Researcher: This site asks a binder to cover the greasy face of a helix while accommodating nearby glutamates and the polar backbone of a loop. The target is a low-complexity protein from unclassified Lentisphaerota.

Its sequence is: MPEMKQSKMFHFLRDGKIEDFNRELQRGTAVDLENADLRGVDLRGCNLKGVSLKGAYMSYTDLRGLDLRFSNLEGASIKSAKISGAYFPENIMPEEILMSVTQGTRMRTVKHHVYEEKGKEQ

The starting nanobody is: QVQLVESGGGSVQAGGSLRLSCAASGRTDSIGSEAWFRQAPGKERENVAVILLRSGSTYYAESVKGRFTISRDNAKNTVYLQMNSLKPEDTAVYYCAALVREPSGTSGNKIDLYWGQGTQVTVSS

A model of the two together, with the target as the first chain:
């Protein structure tokens, strides 16, 4: 179920106060956005490095140009989100992203590739 | 900088068949997956079929399983949607989409989603 968090950090995002969010994040304020209700929110300009979005609901969310490479997106859904120009973590395959944006499926992560040391003559 | 052009739409009677084509041009070596979507008047756009270019794996919406087949001709950079046993509820504008990983100065994980202009499919009773 989408969660309406009680924290000021969550409400900054819901209220479109992205600069306030970024400023408080830089101050080290804790952020809990796991399973958060971020549907329809415009997140452009938001700094989400190191912020977990595990299970977050981001239908119709504007994610364009965001750097999500260092965020946890396991189980997040992005149905009808705007994603052009966004950077996604390497552990989410393109098909997961496509299925989530179109059908609202929860994105699954994969472990990093298996390292084949013996098969590579360095 | 991928362009997608759909073709093959038209009108057909229920039970009939159509084959849609989506020709890709531009930086096609960056495409990781392609898909067909459709949108009927007054409804949300929905995914119909997906093809993963590296593995050839395919996925289908439940409403079209067994009737539609997505395939790709790598030499022509063209993806197809073979639509058999068409029903009036298949009437929609069909869109081709490509998910592209664009190079970056770091890890190359920038994602863009490109869409064609759409082609109308009309299935009459």

Numbering is sequential along each chain. Where do they meet?

Modeller: The binder's CDR3 runs along the target loop around G85 to F88, while residues from the CDRs and framework cover the helix around target L98. Every structure and binding outcome here comes from computation, not experiment. Each variant is built on and compared with the baseline, the best design so far.

Researcher: What do the binder edits L52E and L113K do?

Modeller: They are predicted to weaken binding. L52 in CDR2 rests against target E95, and L113 in CDR3 grazes target S84 and L98. The variant has no reliable pose, so repulsion between the new glutamate and E95 is only an inference.

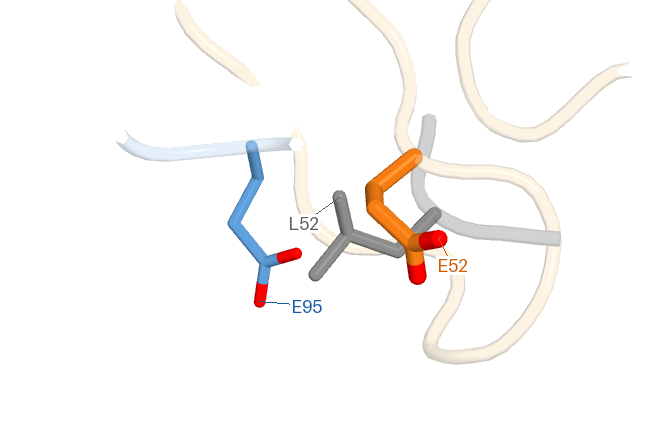
L52E beside target E95, with the old side chain gray, the new one orange and target residues blue. Dashes in these pictures mark polar contacts in a single prediction; the text counts only contacts that most of the models share.

Researcher: And D112Y with L113F, in CDR3?

Modeller: Predicted binding is about unchanged, so the baseline stays. D112's hydrogen bond to the target's G85 backbone gives way to tyrosine packing. F113 meets target L98 and V101 and makes a backbone hydrogen bond to S84. Gains and losses may cancel.

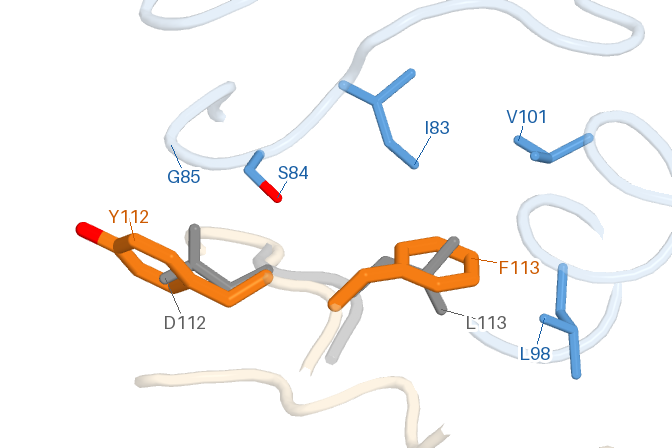
L113F and D112Y with target S84, G85, L98 and V101.

Researcher: What about L99K and D112E?

Modeller: This variant is less likely to bind, by the model. L99 in CDR3 lies against target I97 and L98, where burying a charge is probably costly. Lengthening D112 could also disturb its bond to target G85, but no dependable pose emerges.

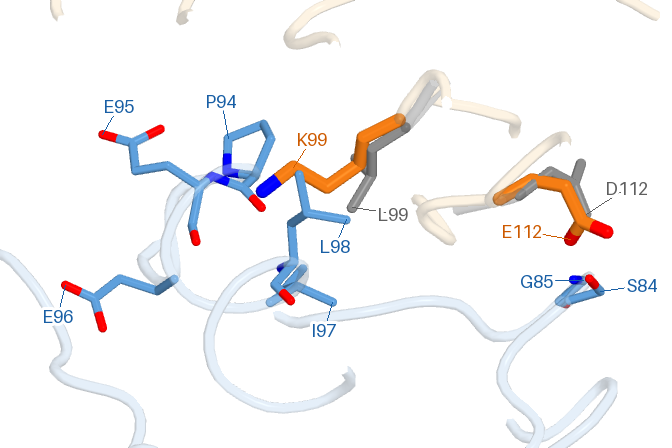
L99K and D112E, laid onto the baseline pose, with target G85, I97 and L98.

Researcher: N109Q with I111F?

Modeller: The pair is predicted to bind about as well, and is not kept. Q109 retains backbone pairing with target F88 and adds hydrogen bonds to the P89 and I92 backbone. F111 still touches target F88 and I97 and reaches P94, but loses isoleucine's backbone pairing with G85 and A86. Binder R101 also leaves P94, suggesting an even trade overall.

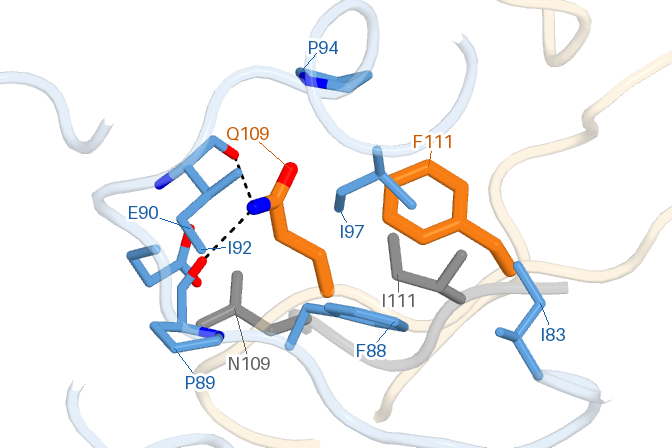
I111F and N109Q with target F88, P89, I92, P94 and I97.

Researcher: How about T106E and K110V, also in CDR3?

Modeller: That variant is predicted to bind more weakly. In the baseline, T106 hydrogen-bonds to target R69 and K110 lies along target G85 and Y87. Valine may be too short to replace lysine there, though the variant cannot be placed with confidence.

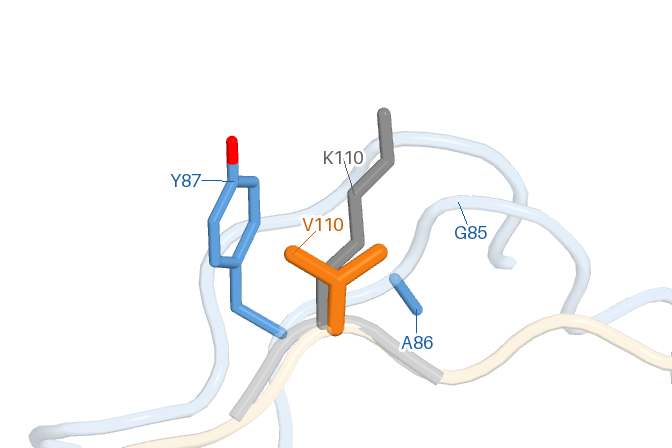
K110V with target G85, A86 and Y87.

Researcher: G32N and G108R?

Modeller: These are predicted to strengthen binding, and both enter the baseline. Neither glycine holds a steady contact. Now N32 in CDR1 touches target P94, and R108 in CDR3 forms a salt bridge with target E90. Either could supply the gain.

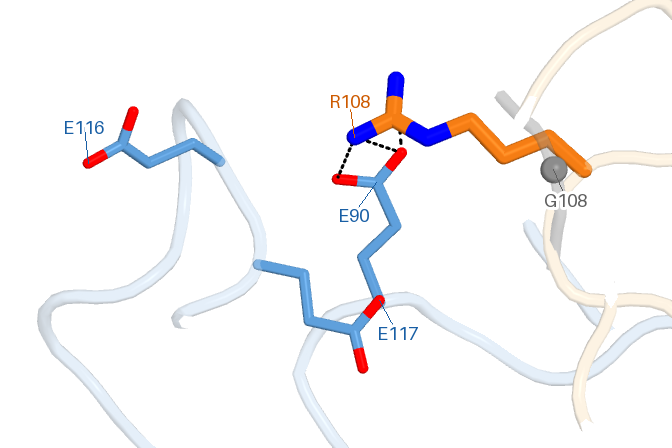
G108R with target E90, E116 and E117.

Researcher: What follows from R101D and N109D?

Modeller: The variant is predicted to bind far worse, with no trustworthy pose. Baseline R101 touches target P94, while N109 pairs with the target's F88 backbone and hydrogen-bonds to E90. Adding acids near that glutamate plausibly causes repulsion.

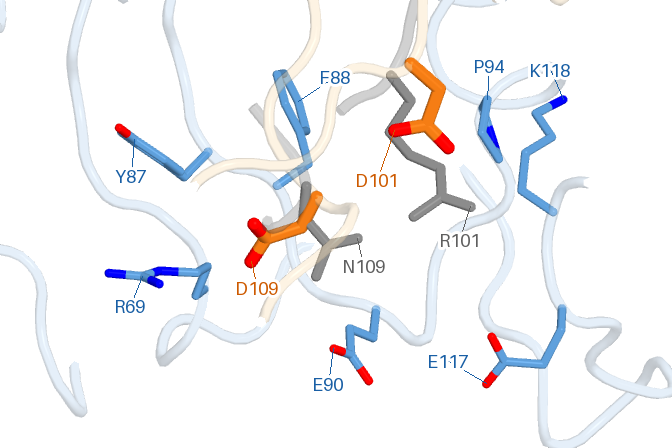
N109D and R101D with target F88, E90 and P94.

Researcher: And L53F with R101K?

Modeller: This variant is predicted to bind more tightly and becomes the baseline. The contacts do not explain why. Position 53 in CDR2 has no steady contact before or after, lysine touches target P94 as arginine does, and binder R108 loses its salt bridge.

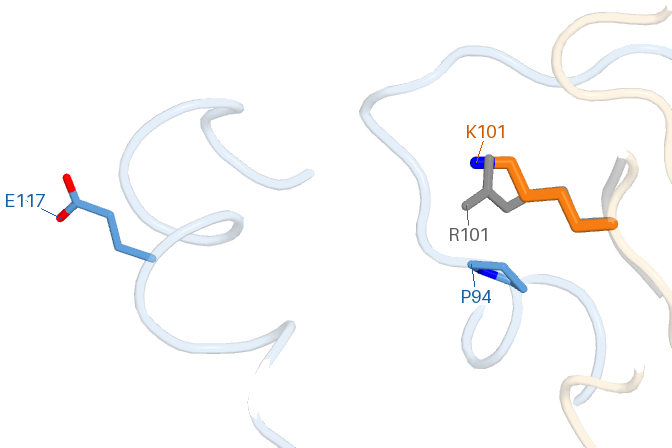
R101K with target P94 and E117.

Researcher: E34T and L99Y?

Modeller: By the model, binding is far less likely. E34 in CDR1 only brushes target L98, while L99 sits against it. Tyrosine may be too bulky or polar for that spot, but without a reliable pose the cause stays open.

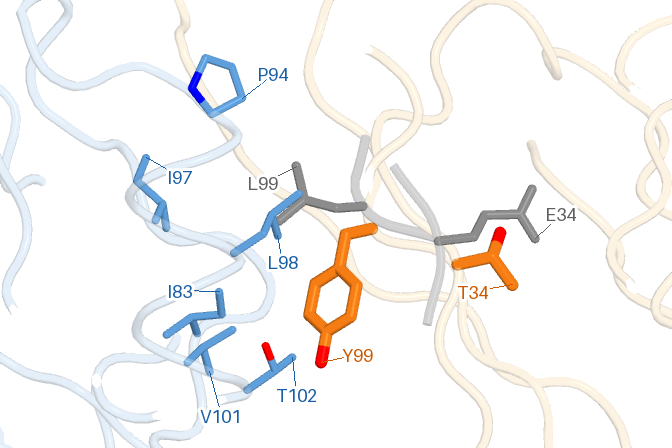
L99Y and E34T with target I97, L98 and V101.

Researcher: What about L52Y and L113E?

Modeller: The pair is predicted to bind worse. Position 52 moves from target E95 and M99 to L98 and M99. E113 touches target S84 but loses leucine's I83 contact and backbone hydrogen bond to S84, and binder D112 releases target G85. New contacts, from binder R54 to target E95 and binder K101 to the target's P89 and I92 backbone, apparently do not compensate.

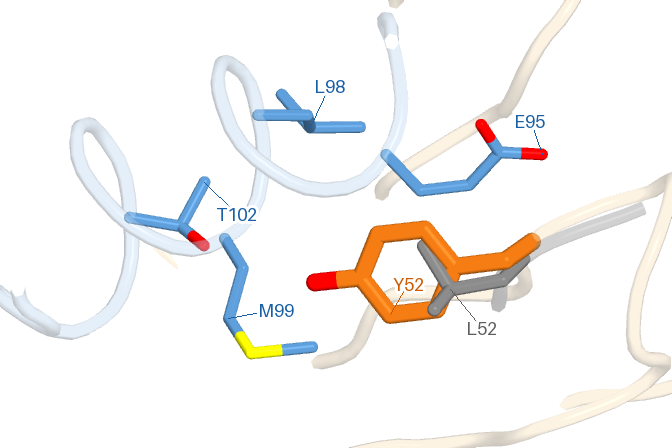
L52Y with target E95, L98 and M99.

Researcher: V50T with L99F?

Modeller: They are predicted to weaken binding greatly. V50 in CDR2 covers target L98 and T102, whereas the more polar threonine scarcely reaches T102. F99 still meets target L98, but the binder shifts and its N32 leaves target P94.

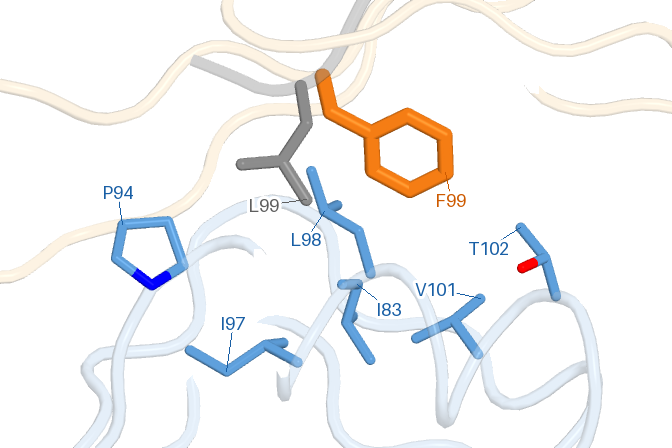
L99F with target P94, L98 and T102.

Researcher: And L99F with K110R?

Modeller: This too is predicted to bind far more weakly. R110 keeps lysine's contacts with target G85 and Y87, and F99 keeps target L98, yet binder N32 again loses target P94. The shared phenylalanine may be nudging CDR1 away.

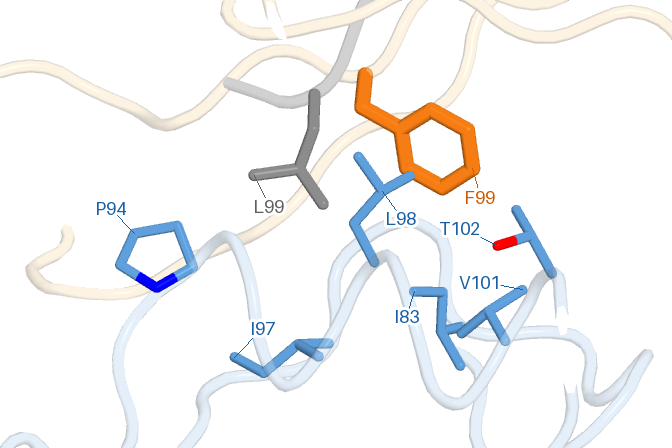
L99F with target P94, I97 and L98.

Researcher: L52D and L99W?

Modeller: The variant is much less likely to bind, by the model, and has no convincing pose. Aspartate brings negative charge to where L52 meets target E95 and M99, and tryptophan probably crowds leucine's place against target L98.

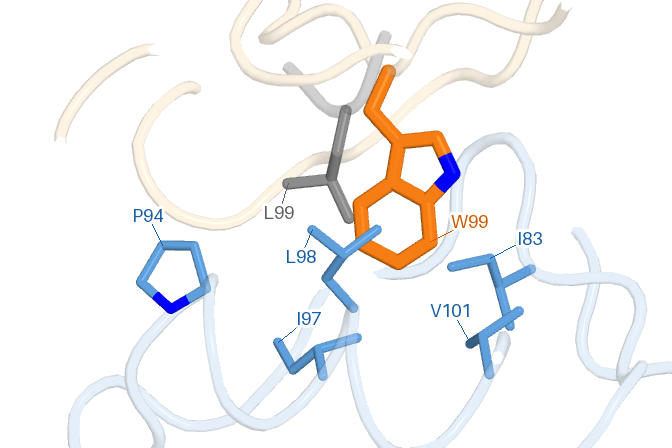
L99W with target I83, I97 and L98.

Researcher: What of L99F with L113H?

Modeller: It is predicted to bind far worse. The edits replace leucines that contact target L98, I83 and S84, and the new arrangement is uncertain. Every variant replacing binder L99 fares worse, which suggests a snug aliphatic fit, although none changes it alone.

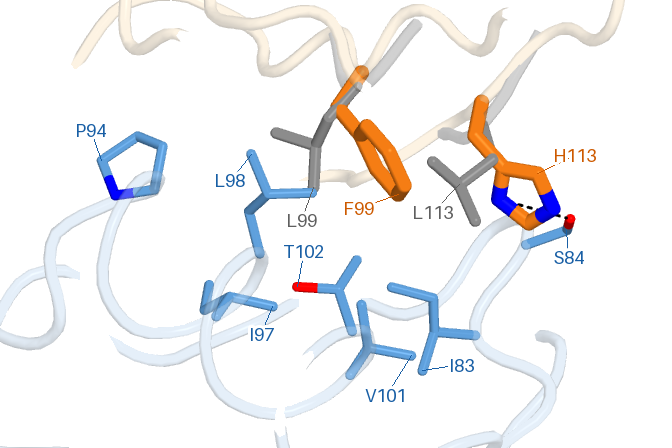
L99F and L113H with target I83, S84 and L98.

Researcher: P103T and I111V?

Modeller: This variant is predicted to bind far better, and both edits are kept. V111 preserves backbone pairing with target G85 and A86 and packing against F88 and I97, and adds I83. Binder position 103 makes no steady contact either way. Binder K101 gains hydrogen bonds to the target's P89 and I92 backbone, and R108 regains its salt bridge with target E90. Removing proline or trimming isoleucine may let CDR3 settle, but their effects cannot be separated.

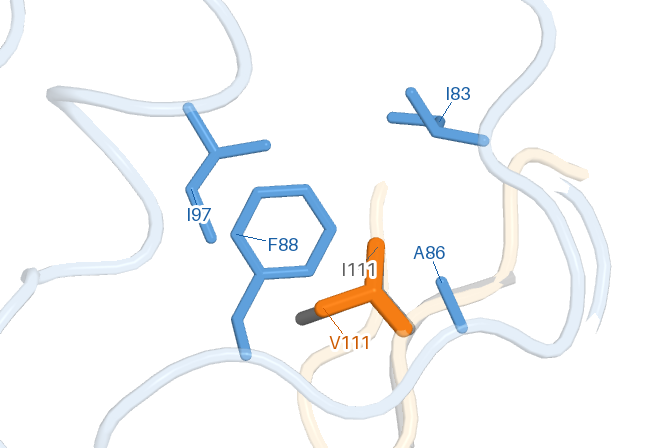
I111V with target I83, A86, F88 and I97.

Researcher: Which design comes out best overall?

Modeller: That last variant, carrying G32N, L53F, R101K, P103T, G108R and I111V. It is predicted to bind far better than the start, with a confidently modelled interface.

Its sequence is: QVQLVESGGGSVQAGGSLRLSCAASGRTDSINSEAWFRQAPGKERENVAVILFRSGSTYYAESVKGRFTISRDNAKNTVYLQMNSLKPEDTAVYYCAALVKETSGTSRNKVDLYWGQGTQVTVSS

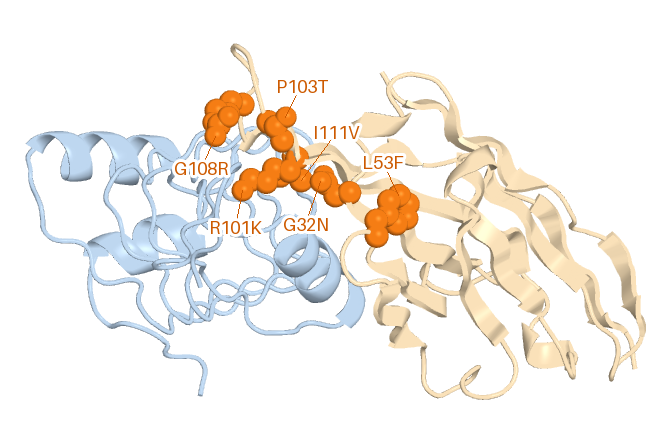
The final complex, with the target pale blue, the binder pale orange and side chains that differ from the start as orange spheres.

Researcher: What does this target want from a binder?

Modeller: The predictions favor modest aliphatic side chains against the target helix: binder L99 on P94, I97 and L98, with binder V50 and L52 around target M99. Along the target loop, they favor backbone hydrogen bonds from binder N109, V111 and L113, a compact hydrophobe at 111 and a long side chain at 110 against target Y87. At the edges, binder N32 and K101 meet target P94, while the basic R54 and R108 complement target E95 and E90.

Because the edits come in pairs, these individual preferences are inferences. The predictions argue against rings or charge at binder position 99, acids at 52, 101 or 109, and charge at 113.